The target is a DNA repair protein MmcB-related protein from Alphaproteobacteria. Its site combines a helix near the start of the chain with a patch of strands and loops, and the design facing it is a 64-residue minibinder with three helices.

Target sequence: MPADKAAILERMENNLDLSPVDLAELSGCGPCRPEATLAICRGTARFLRSLNLACVLEFPLPSGRRADIAALGPKGEFWIIEVKSSLEDFRVDRKWQEYRQHCDRLFFSVAIEFPQEVLPPDAGLVVADAYGGQLLRPAPEHRLSAHTRKALTLRFARLAAARCHASIDPPAFAP

Starting binder: MEMIEQIMNDLEENKRGNPKFVAFLLKVAMKEIKKLPEEEQEEMLKALEEFLREVAKELEEEEQ

Predicted structure:
């Protein structure tokens, strides 16, 4: 690496007014795996909202599996985004290909530190942290049939409505 | 190359937003530049620096 690259990188980091605490929090030596997953989900959902997609987390599919994120667009576009917080998380999932039958586009979403090269090149790729996301690879389209689209859209709408109602009229508090 | 240009556009659109998201975008851009052949990395880093300087200049002029 030429010395000019290191100097350029240092100037960029200094010019962005980043605190040492903020940089340490971005290091990836952070909280346990569930907190990392929540951070990636939050940033992914923010990214999807910027594309005018509505999101539901932990979406139950007709197959019995649950997608980490389902996203619905204004013209009925239906996407699934699978969050992988670690290499182990990806390696143990031997059935991720089954999601293709339930979406128009399939993406993986991972932190910056994730070894992206292990992910299938024929799915989309998002990189995210707690504050947002960025598309790194577009997903190929595998359009849903009209029948499947109607069924998934109804399922999405009913689940979203139920969760919205529960947040307004929650069950009685009990420790 | 096209990806890095997209990230630079996102940086410009978010320059007045959350600085932690701006830091995220910058880290993504630098990681993508490191994927290029080594002889191309310095030119892309210089281009990114020049782009950010121009954006900072525009922000200062707008506040006057």
């Amino acid at each position: 690496m030429p010395a000019d690259k290191a100097a350029i990188l240092e100037r960029m980091e200094n010019n962005l007014d980043l605190s040492p605490v903020d940089l340490a929090e971005l290091s990836g030596c952070g909280p346990c795996r569930p907190e990392a997953t929540l951070a990636i989900c939050r940033g992914t959902a923010r990214f999807l909202r910027s594309l005018n997609l509505a999101c539901v987390l932990e979406f139950p599919l007709p197959s019995g599996r649950r997608a980490d994120i389902a996203a619905l667009g204004p013209k009925g576009e239906f996407w699934i985004i699978e969050v992988k917080s670690s290499l182990e998380d990806f390696r143990v999932d031997r059935k991720w290909q089954e999601y293709r039958q339930h979406c128009d586009r399939l993406f993986f979403s991972v932190a910056i530190e994730f070894p992206q090269e292990v992910l299938p090149p024929d799915a989309g790729l998002v990189v995210a942290d707690a504050y947002g996301g960025q598309l790194l690879r577009p997903a190929p389209e595998h359009r849903l049939s009209a029948h499947t689209r109607k069924a998934l859209t109804l399922r999405f709408a009913r689940l979203a409505a139920a969760r919205c109602h529960a947040s307004i009229d929650p069950p009685a508090f009990a420790p | 190359m096209e990806m890095i240009e997209q990230i630079m556009n996102d940086l410009e659109e978010n320059k007045r937003g959350n600085p932690k998201f701006v830091a995220f975008l910058l880290k993504v851009a630098m990681k993508e530049i490191k994927k290029l052949p080594e002889e191309e990395q310095e030119e892309m880093l210089k281009a990114l620096e020049e782009f950010l300087r121009e954006v900072a200049k525009e922000l200062e002029e707008e506040e006057q």

Nothing here is measured in a lab: every structure and every outcome is a computer prediction. Each mutant is made from the best design so far, called the parent, and compared with it. All changes are in the binder.

## Mutant 1

Problem: What happens on changing phenylalanine 21 to tyrosine and methionine 30 to leucine in helix 2, plus leucine 45 to tyrosine and glutamate 63 to alanine in helix 3?

Solution: The mutant is predicted to bind far more tightly and becomes the parent. The binder shifts, and Tyr21 keeps target Gly132 but leaves Tyr131. Positions 30 and 45 let go of the target's first helix, while 63 stays out of contact. These mostly lost contacts do not explain the gain, and no single change can claim it.

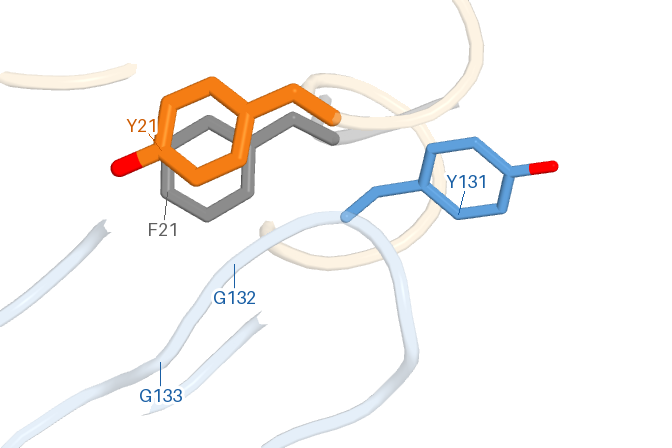
Phenylalanine 21 to tyrosine beside target Tyr131 and Gly132, with the old side chain gray, the new one orange and the target's residues blue. Each close-up shows one of several predicted models, with close polar atoms joined by dashes; a bond that most other predictions lack is treated as absent in the text.

## Mutant 2

Problem: What does methionine 3 to leucine, in helix 1, do alone?

Solution: It is predicted to boost binding and is kept. Met3 rests against target Leu136, while Leu3 reaches Gln134 as well. The branched, less flexible side chain may fit this strand more snugly.

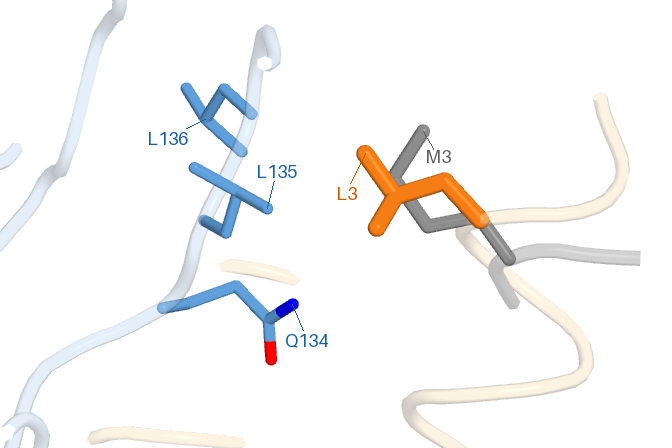
Methionine 3 to leucine near target Gln134 and Leu136, with the old binder overlaid on the new pose.

## Mutant 3

Problem: How does helix 2 take alanine 23 to tyrosine, phenylalanine 24 to isoleucine and lysine 31 to glycine?

Solution: The predicted loss is large, and the binder cannot be placed reliably. In the parent, Phe24 spreads over target Ile112 and much of the stretch from Val127 to Gln134, while Lys31 hydrogen-bonds to the Ile112 backbone. Isoleucine probably cannot cover the ring's footprint, and glycine may loosen the helix.

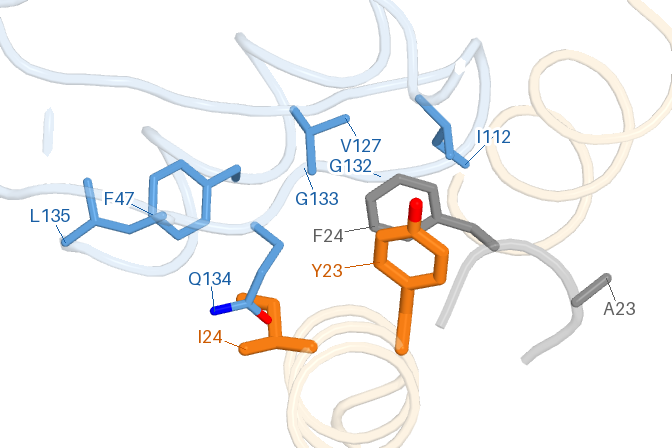
Phenylalanine 24 to isoleucine and alanine 23 to tyrosine, overlaid on the parent's pose near target Ile112 and Val127.

## Mutant 4

Problem: What about lysine 20 to aspartate, tyrosine 21 to glutamate and leucine 26 to valine in helix 2, with glutamate 49 to arginine in helix 3?

Solution: This comes out far behind in the prediction, with no trustworthy placement. The parent's Lys20 and Tyr21 lie against target Tyr131 and Gly132; the other two positions make no steady contact. Two acids may suit that loop poorly, especially with target Asp129 nearby.

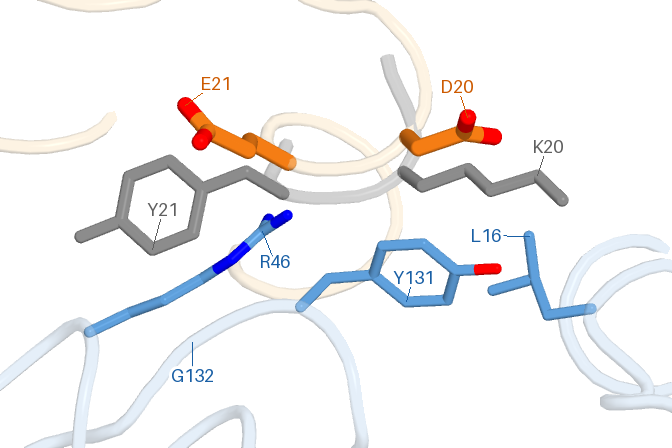
Lysine 20 to aspartate and tyrosine 21 to glutamate, overlaid on the parent's pose near target Tyr131 and Gly132.

## Mutant 5

Problem: What follows from leucine 3 to glutamate, tyrosine 45 to arginine and, in a loop, asparagine 18 to methionine?

Solution: Predicted binding is much weaker, and the binder's position becomes uncertain. Of the three, only Leu3 is well seated on the target in the parent, against Gln134 and Leu136. Putting a charge into that greasy contact is a plausible cause.

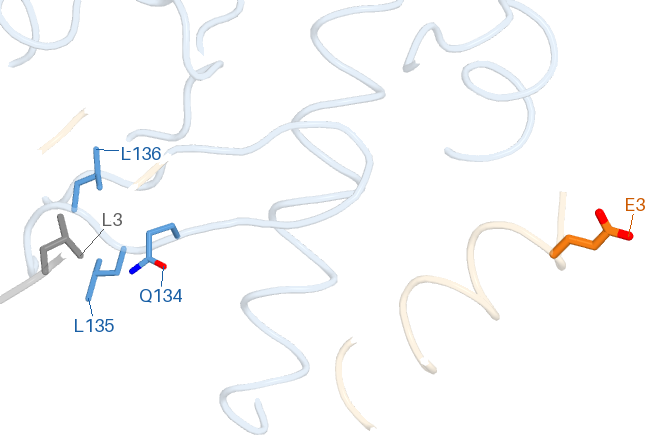
Leucine 3 to glutamate, overlaid on the parent's pose near target Gln134 and Leu136.

## Mutant 6

Problem: What comes of one change per helix: aspartate 10 to asparagine, leucine 26 to alanine and glutamate 42 to lysine?

Solution: They are predicted to strengthen binding, and all three carry forward. Asp10 only grazes target Gln134, whereas Asn10, whose amide can both donate and accept, hydrogen-bonds to it. Ala26 brushes target Leu9, and Lys42 stays clear. Binder Tyr21 also regains target Tyr131 and bonds to the Gly133 backbone, though some other contacts go. The new bonds may account for the gain, but no change is isolated.

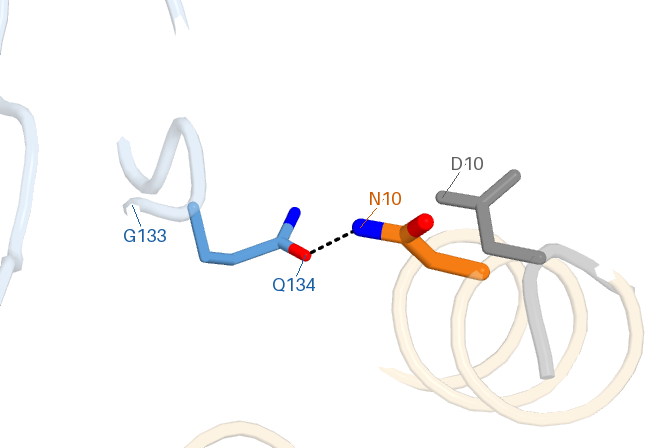
Aspartate 10 to asparagine beside target Gly133 and Gln134.

## Mutant 7

Problem: How do lysine 15 to isoleucine in the loop, leucine 25 to lysine in helix 2 and arginine 53 to glutamate in helix 3 fare?

Solution: The result is a predicted loss. Lys25 hydrogen-bonds to target Gln134 and the Gly133 backbone, both barely reached by Leu25, but binder Asn10 and Tyr21 lose their bonds to those same partners. The lysine seems to displace bonds more than add them. Arg53's salt bridge to target Asp4 also disappears.

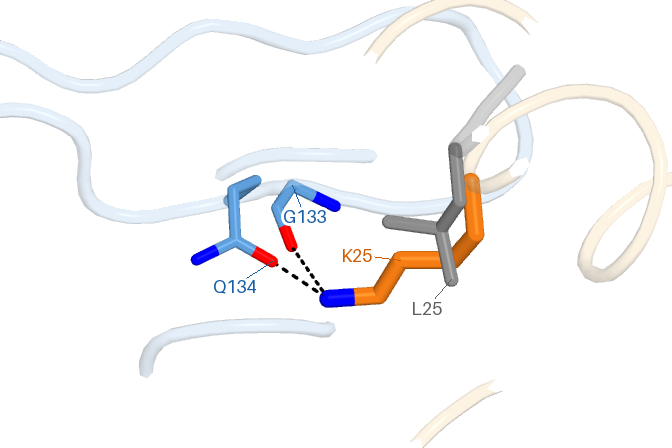
Leucine 25 to lysine beside target Gly133 and Gln134.

## Mutant 8

Problem: What if lysine 20 goes to histidine, valine 28 to tyrosine, tyrosine 45 to glutamine and arginine 53 to tyrosine?

Solution: The mutant is predicted to bind far more weakly, with no dependable pose. All four positions touch the target in the parent: Lys20 bonds to its Glu13 backbone, Val28 sits on its Ile112 and Val127, Tyr45 meets its Lys5, and Arg53 pairs with its Asp4. Tyrosine may be too bulky for valine's place on helix 2.

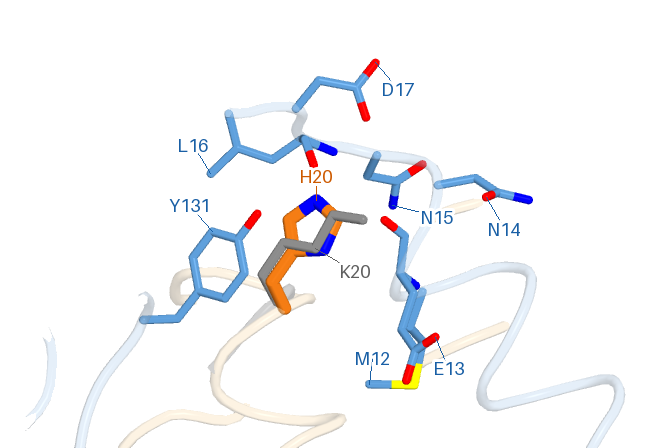
Lysine 20 to histidine, overlaid on the parent's pose near target Glu13, Leu16 and Tyr131.

## Mutant 9

Problem: How does leucine 25 to lysine do alongside glutamate 49 to glycine and the loop change glycine 17 to glutamate?

Solution: The set is predicted to diminish binding. Lys25 again bonds to target Gly133 and Gln134, and binder Asn10 again loses Gln134, which supports the idea of competition. The binder also shifts and position 49 leaves target Lys5, so the lysine may share the blame.

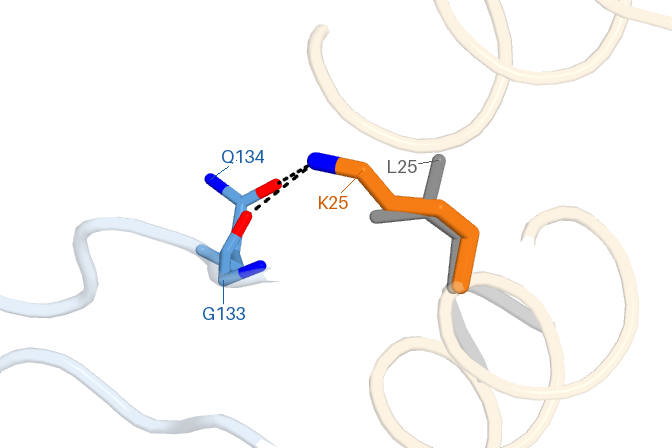
Leucine 25 to lysine with target Gly133 and Gln134.

## Mutant 10

Problem: What is the effect of leucine 3 to isoleucine, with glutamate 43 to isoleucine and glutamate 49 to serine in helix 3?

Solution: The mutant comes out behind in the prediction. Ile3 still meets target Leu136, Ile43 is off the interface, and Ser49 gives up target Lys5. As the binder shifts, its Lys27 loses a salt bridge to target Glu13 and its Val22 leaves target Met12, so the cost may be spread out.

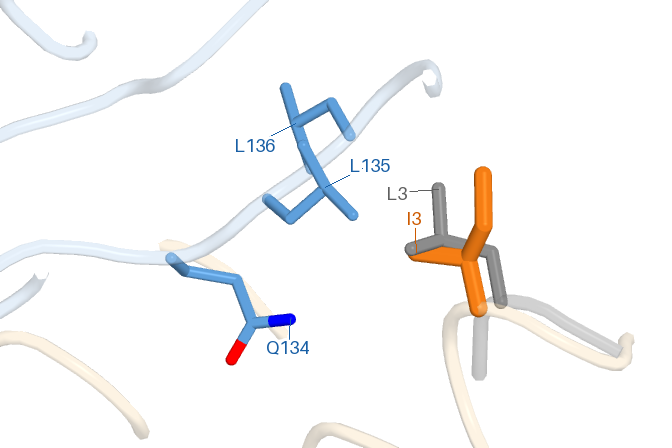
Leucine 3 to isoleucine near target Gln134 and Leu136.

## Mutant 11

Problem: Where do tyrosine 21 to asparagine, alanine 26 to leucine, valine 28 to phenylalanine and valine 55 to lysine lead?

Solution: They bring a large predicted loss and leave the binding mode unresolved. Asparagine removes the ring lying on target Tyr131 and Gly132. Phenylalanine may crowd target Ile112 and Val127, and lysine puts a charge where Val55, on helix 3, meets target Met12. Any of these could matter.

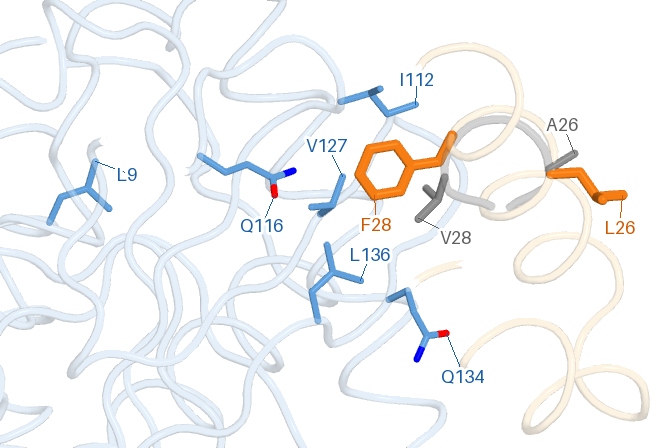
Valine 28 to phenylalanine and alanine 26 to leucine near target Leu9, Ile112 and Val127.

## Mutant 12

Problem: What about three hydrophobic swaps: alanine 26 to valine, leucine 30 to phenylalanine and, in helix 3, leucine 52 to valine?

Solution: Predicted binding is about the same, so the parent stays. Position 30 loses target Met1, and the shorter Val52 no longer reaches target Ile8, Leu9 or Met12. Either these contacts contribute little, or a hydrogen bond gained between binder Lys35 and target Gln116 compensates.

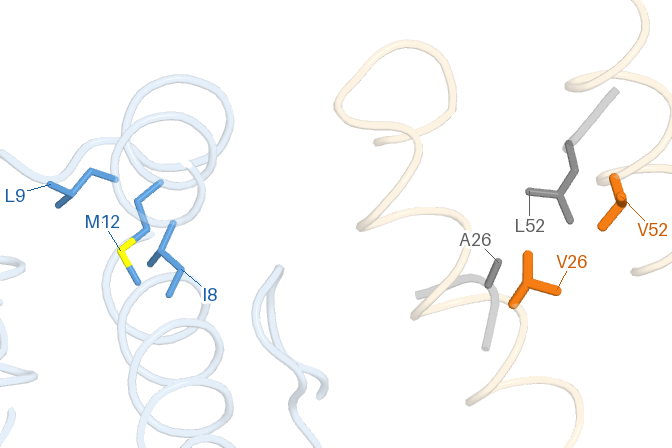
Leucine 52 to valine and alanine 26 to valine near target Ile8, Leu9 and Met12.

## Mutant 13

Problem: What happens with lysine 20 to alanine, tyrosine 21 to phenylalanine, glutamate 49 to glutamine and arginine 53 to serine?

Solution: The prediction is roughly level, and the parent is retained. In a shifted pose, Ala20 still touches target Tyr131, and Phe21 covers target Tyr131 through Gly133, suggesting that the ring matters more than its hydroxyl. Target Asp4 loses both a repelling neighbor, binder Glu49, and an attracting one, Arg53, which may cancel out.

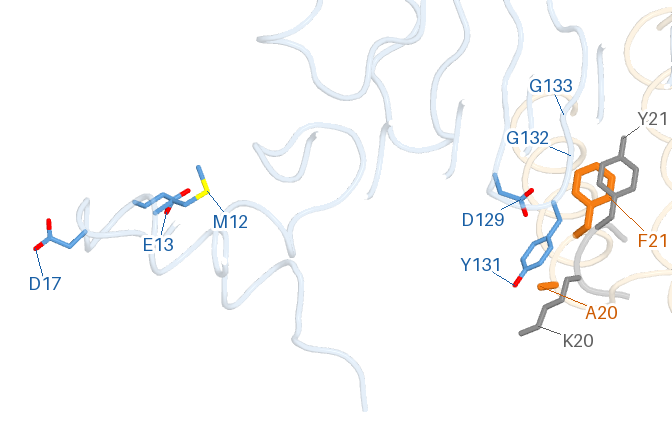
Tyrosine 21 to phenylalanine and lysine 20 to alanine near target Glu13, Tyr131 and Gly132.

## Mutant 14

Problem: How do leucine 3 to isoleucine, tyrosine 21 to phenylalanine and phenylalanine 24 to tyrosine work together?

Solution: They are predicted to weaken binding sharply. The binder docks differently: Tyr24 hydrogen-bonds to target Gln116, Phe21 moves onto much of Phe24's former patch, and Ile3 only skims the target. Since the other two changes appear in mutants with milder outcomes, suspicion falls on the hydroxyl at 24, which may not fit the original seat.

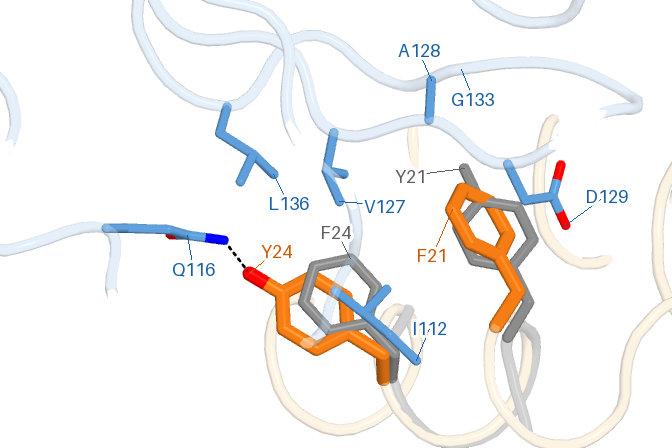
Phenylalanine 24 to tyrosine and tyrosine 21 to phenylalanine near target Ile112, Gln116 and Val127, with the old binder overlaid on the new pose.

## Mutant 15

Problem: What results from lysine 15 to isoleucine, asparagine 18 to glycine, lysine 27 to arginine and arginine 53 to glutamate?

Solution: The mutant falls far behind in the prediction. On helix 2, Arg27 touches target Met12 and Ile112 but lacks lysine's salt bridge to Glu13, while position 53 trades target Asp4 for Arg11. Neither new loop residue holds the target. The binder shifts and Tyr21 loses target Tyr131 and its bond to Gly133, perhaps outweighing the new contacts.

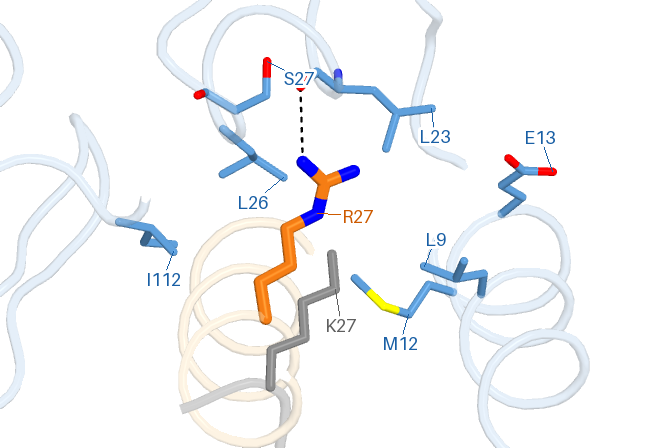
Lysine 27 to arginine near target Met12, Glu13 and Ile112.

## Mutant 16

Problem: What do asparagine 10 to phenylalanine, asparagine 18 to histidine and, late in helix 3, leucine 59 to isoleucine do?

Solution: Predicted binding drops steeply. Phe10 lies against target Phe47 and Gln134, His18 against target Tyr131, and Ile59 adds target Asn15 to Met12. But phenylalanine cannot make Asn10's hydrogen bond to Gln134, and covering that polar group without pairing it may be costly.

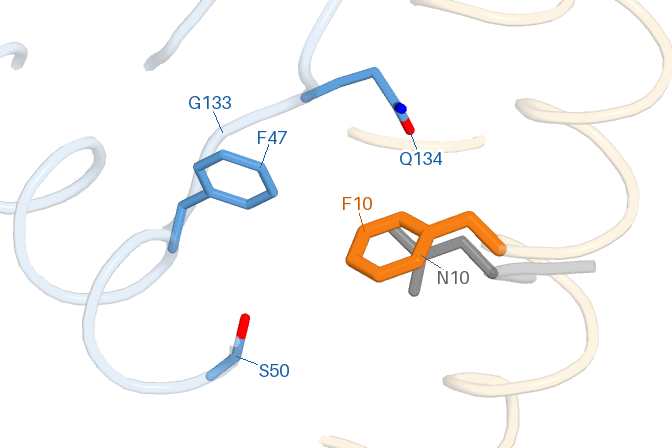
Asparagine 10 to phenylalanine near target Phe47 and Gln134.

## Mutant 17

Problem: What does lysine 20 to leucine do by itself?

Solution: It causes a large predicted loss. Leu20 keeps target Tyr131 but loses Leu16 and the bond to the Glu13 backbone, and binder Lys27's salt bridge to Glu13 goes too. Alanine also lacks that hydrogen bond yet is tolerated in mutant 13, so leucine's branched bulk may be at fault, or the accompanying changes there may compensate.

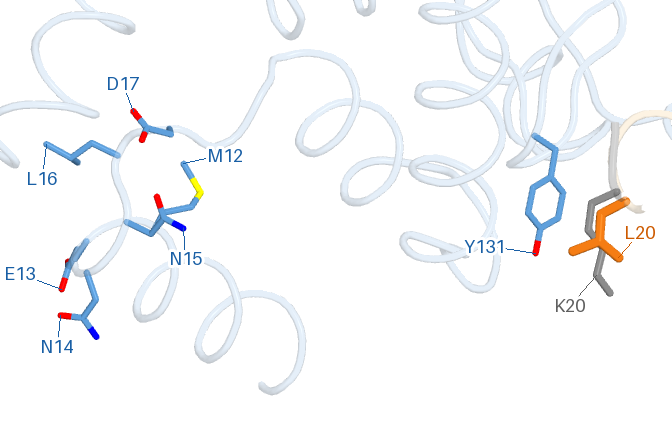
Lysine 20 to leucine near target Glu13, Leu16 and Tyr131.

## What the target wants

The best design is mutant 6, which also carries the changes of mutants 1 and 2. It has a confidently modelled interface and is predicted to bind far more tightly than the start.

Final binder: MELIEQIMNNLEENKRGNPKYVAFLAKVALKEIKKLPEEEQKEMYKALEEFLREVAKELEEEAQ

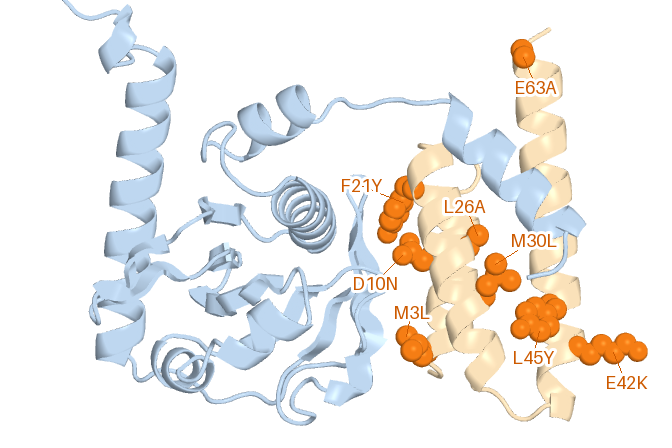
The final complex, with the target pale blue, the binder pale orange and side chains that differ from the start as orange spheres.

The predictions favor an interface centered on helix 2: phenylalanine at 24 across the target's Ile112 and strands, an aromatic ring at 21 against its Tyr131 loop, and a compact valine at 28. Lysines at 20 and 27 engage target Glu13. From helix 1, they favor leucine at 3 on target Leu136 and asparagine at 10 bonded to target Gln134. Helix 3 lines the target's first helix and appears more forgiving at 52. Only the preferences at 3 and 20 rest on single changes.

The predictions argue against leucine at 20 and, less directly, against replacing Phe24, large rings at 10 or 28, acids at 3, 20 or 21, and a lysine at 25 that competes for partners the binder already has.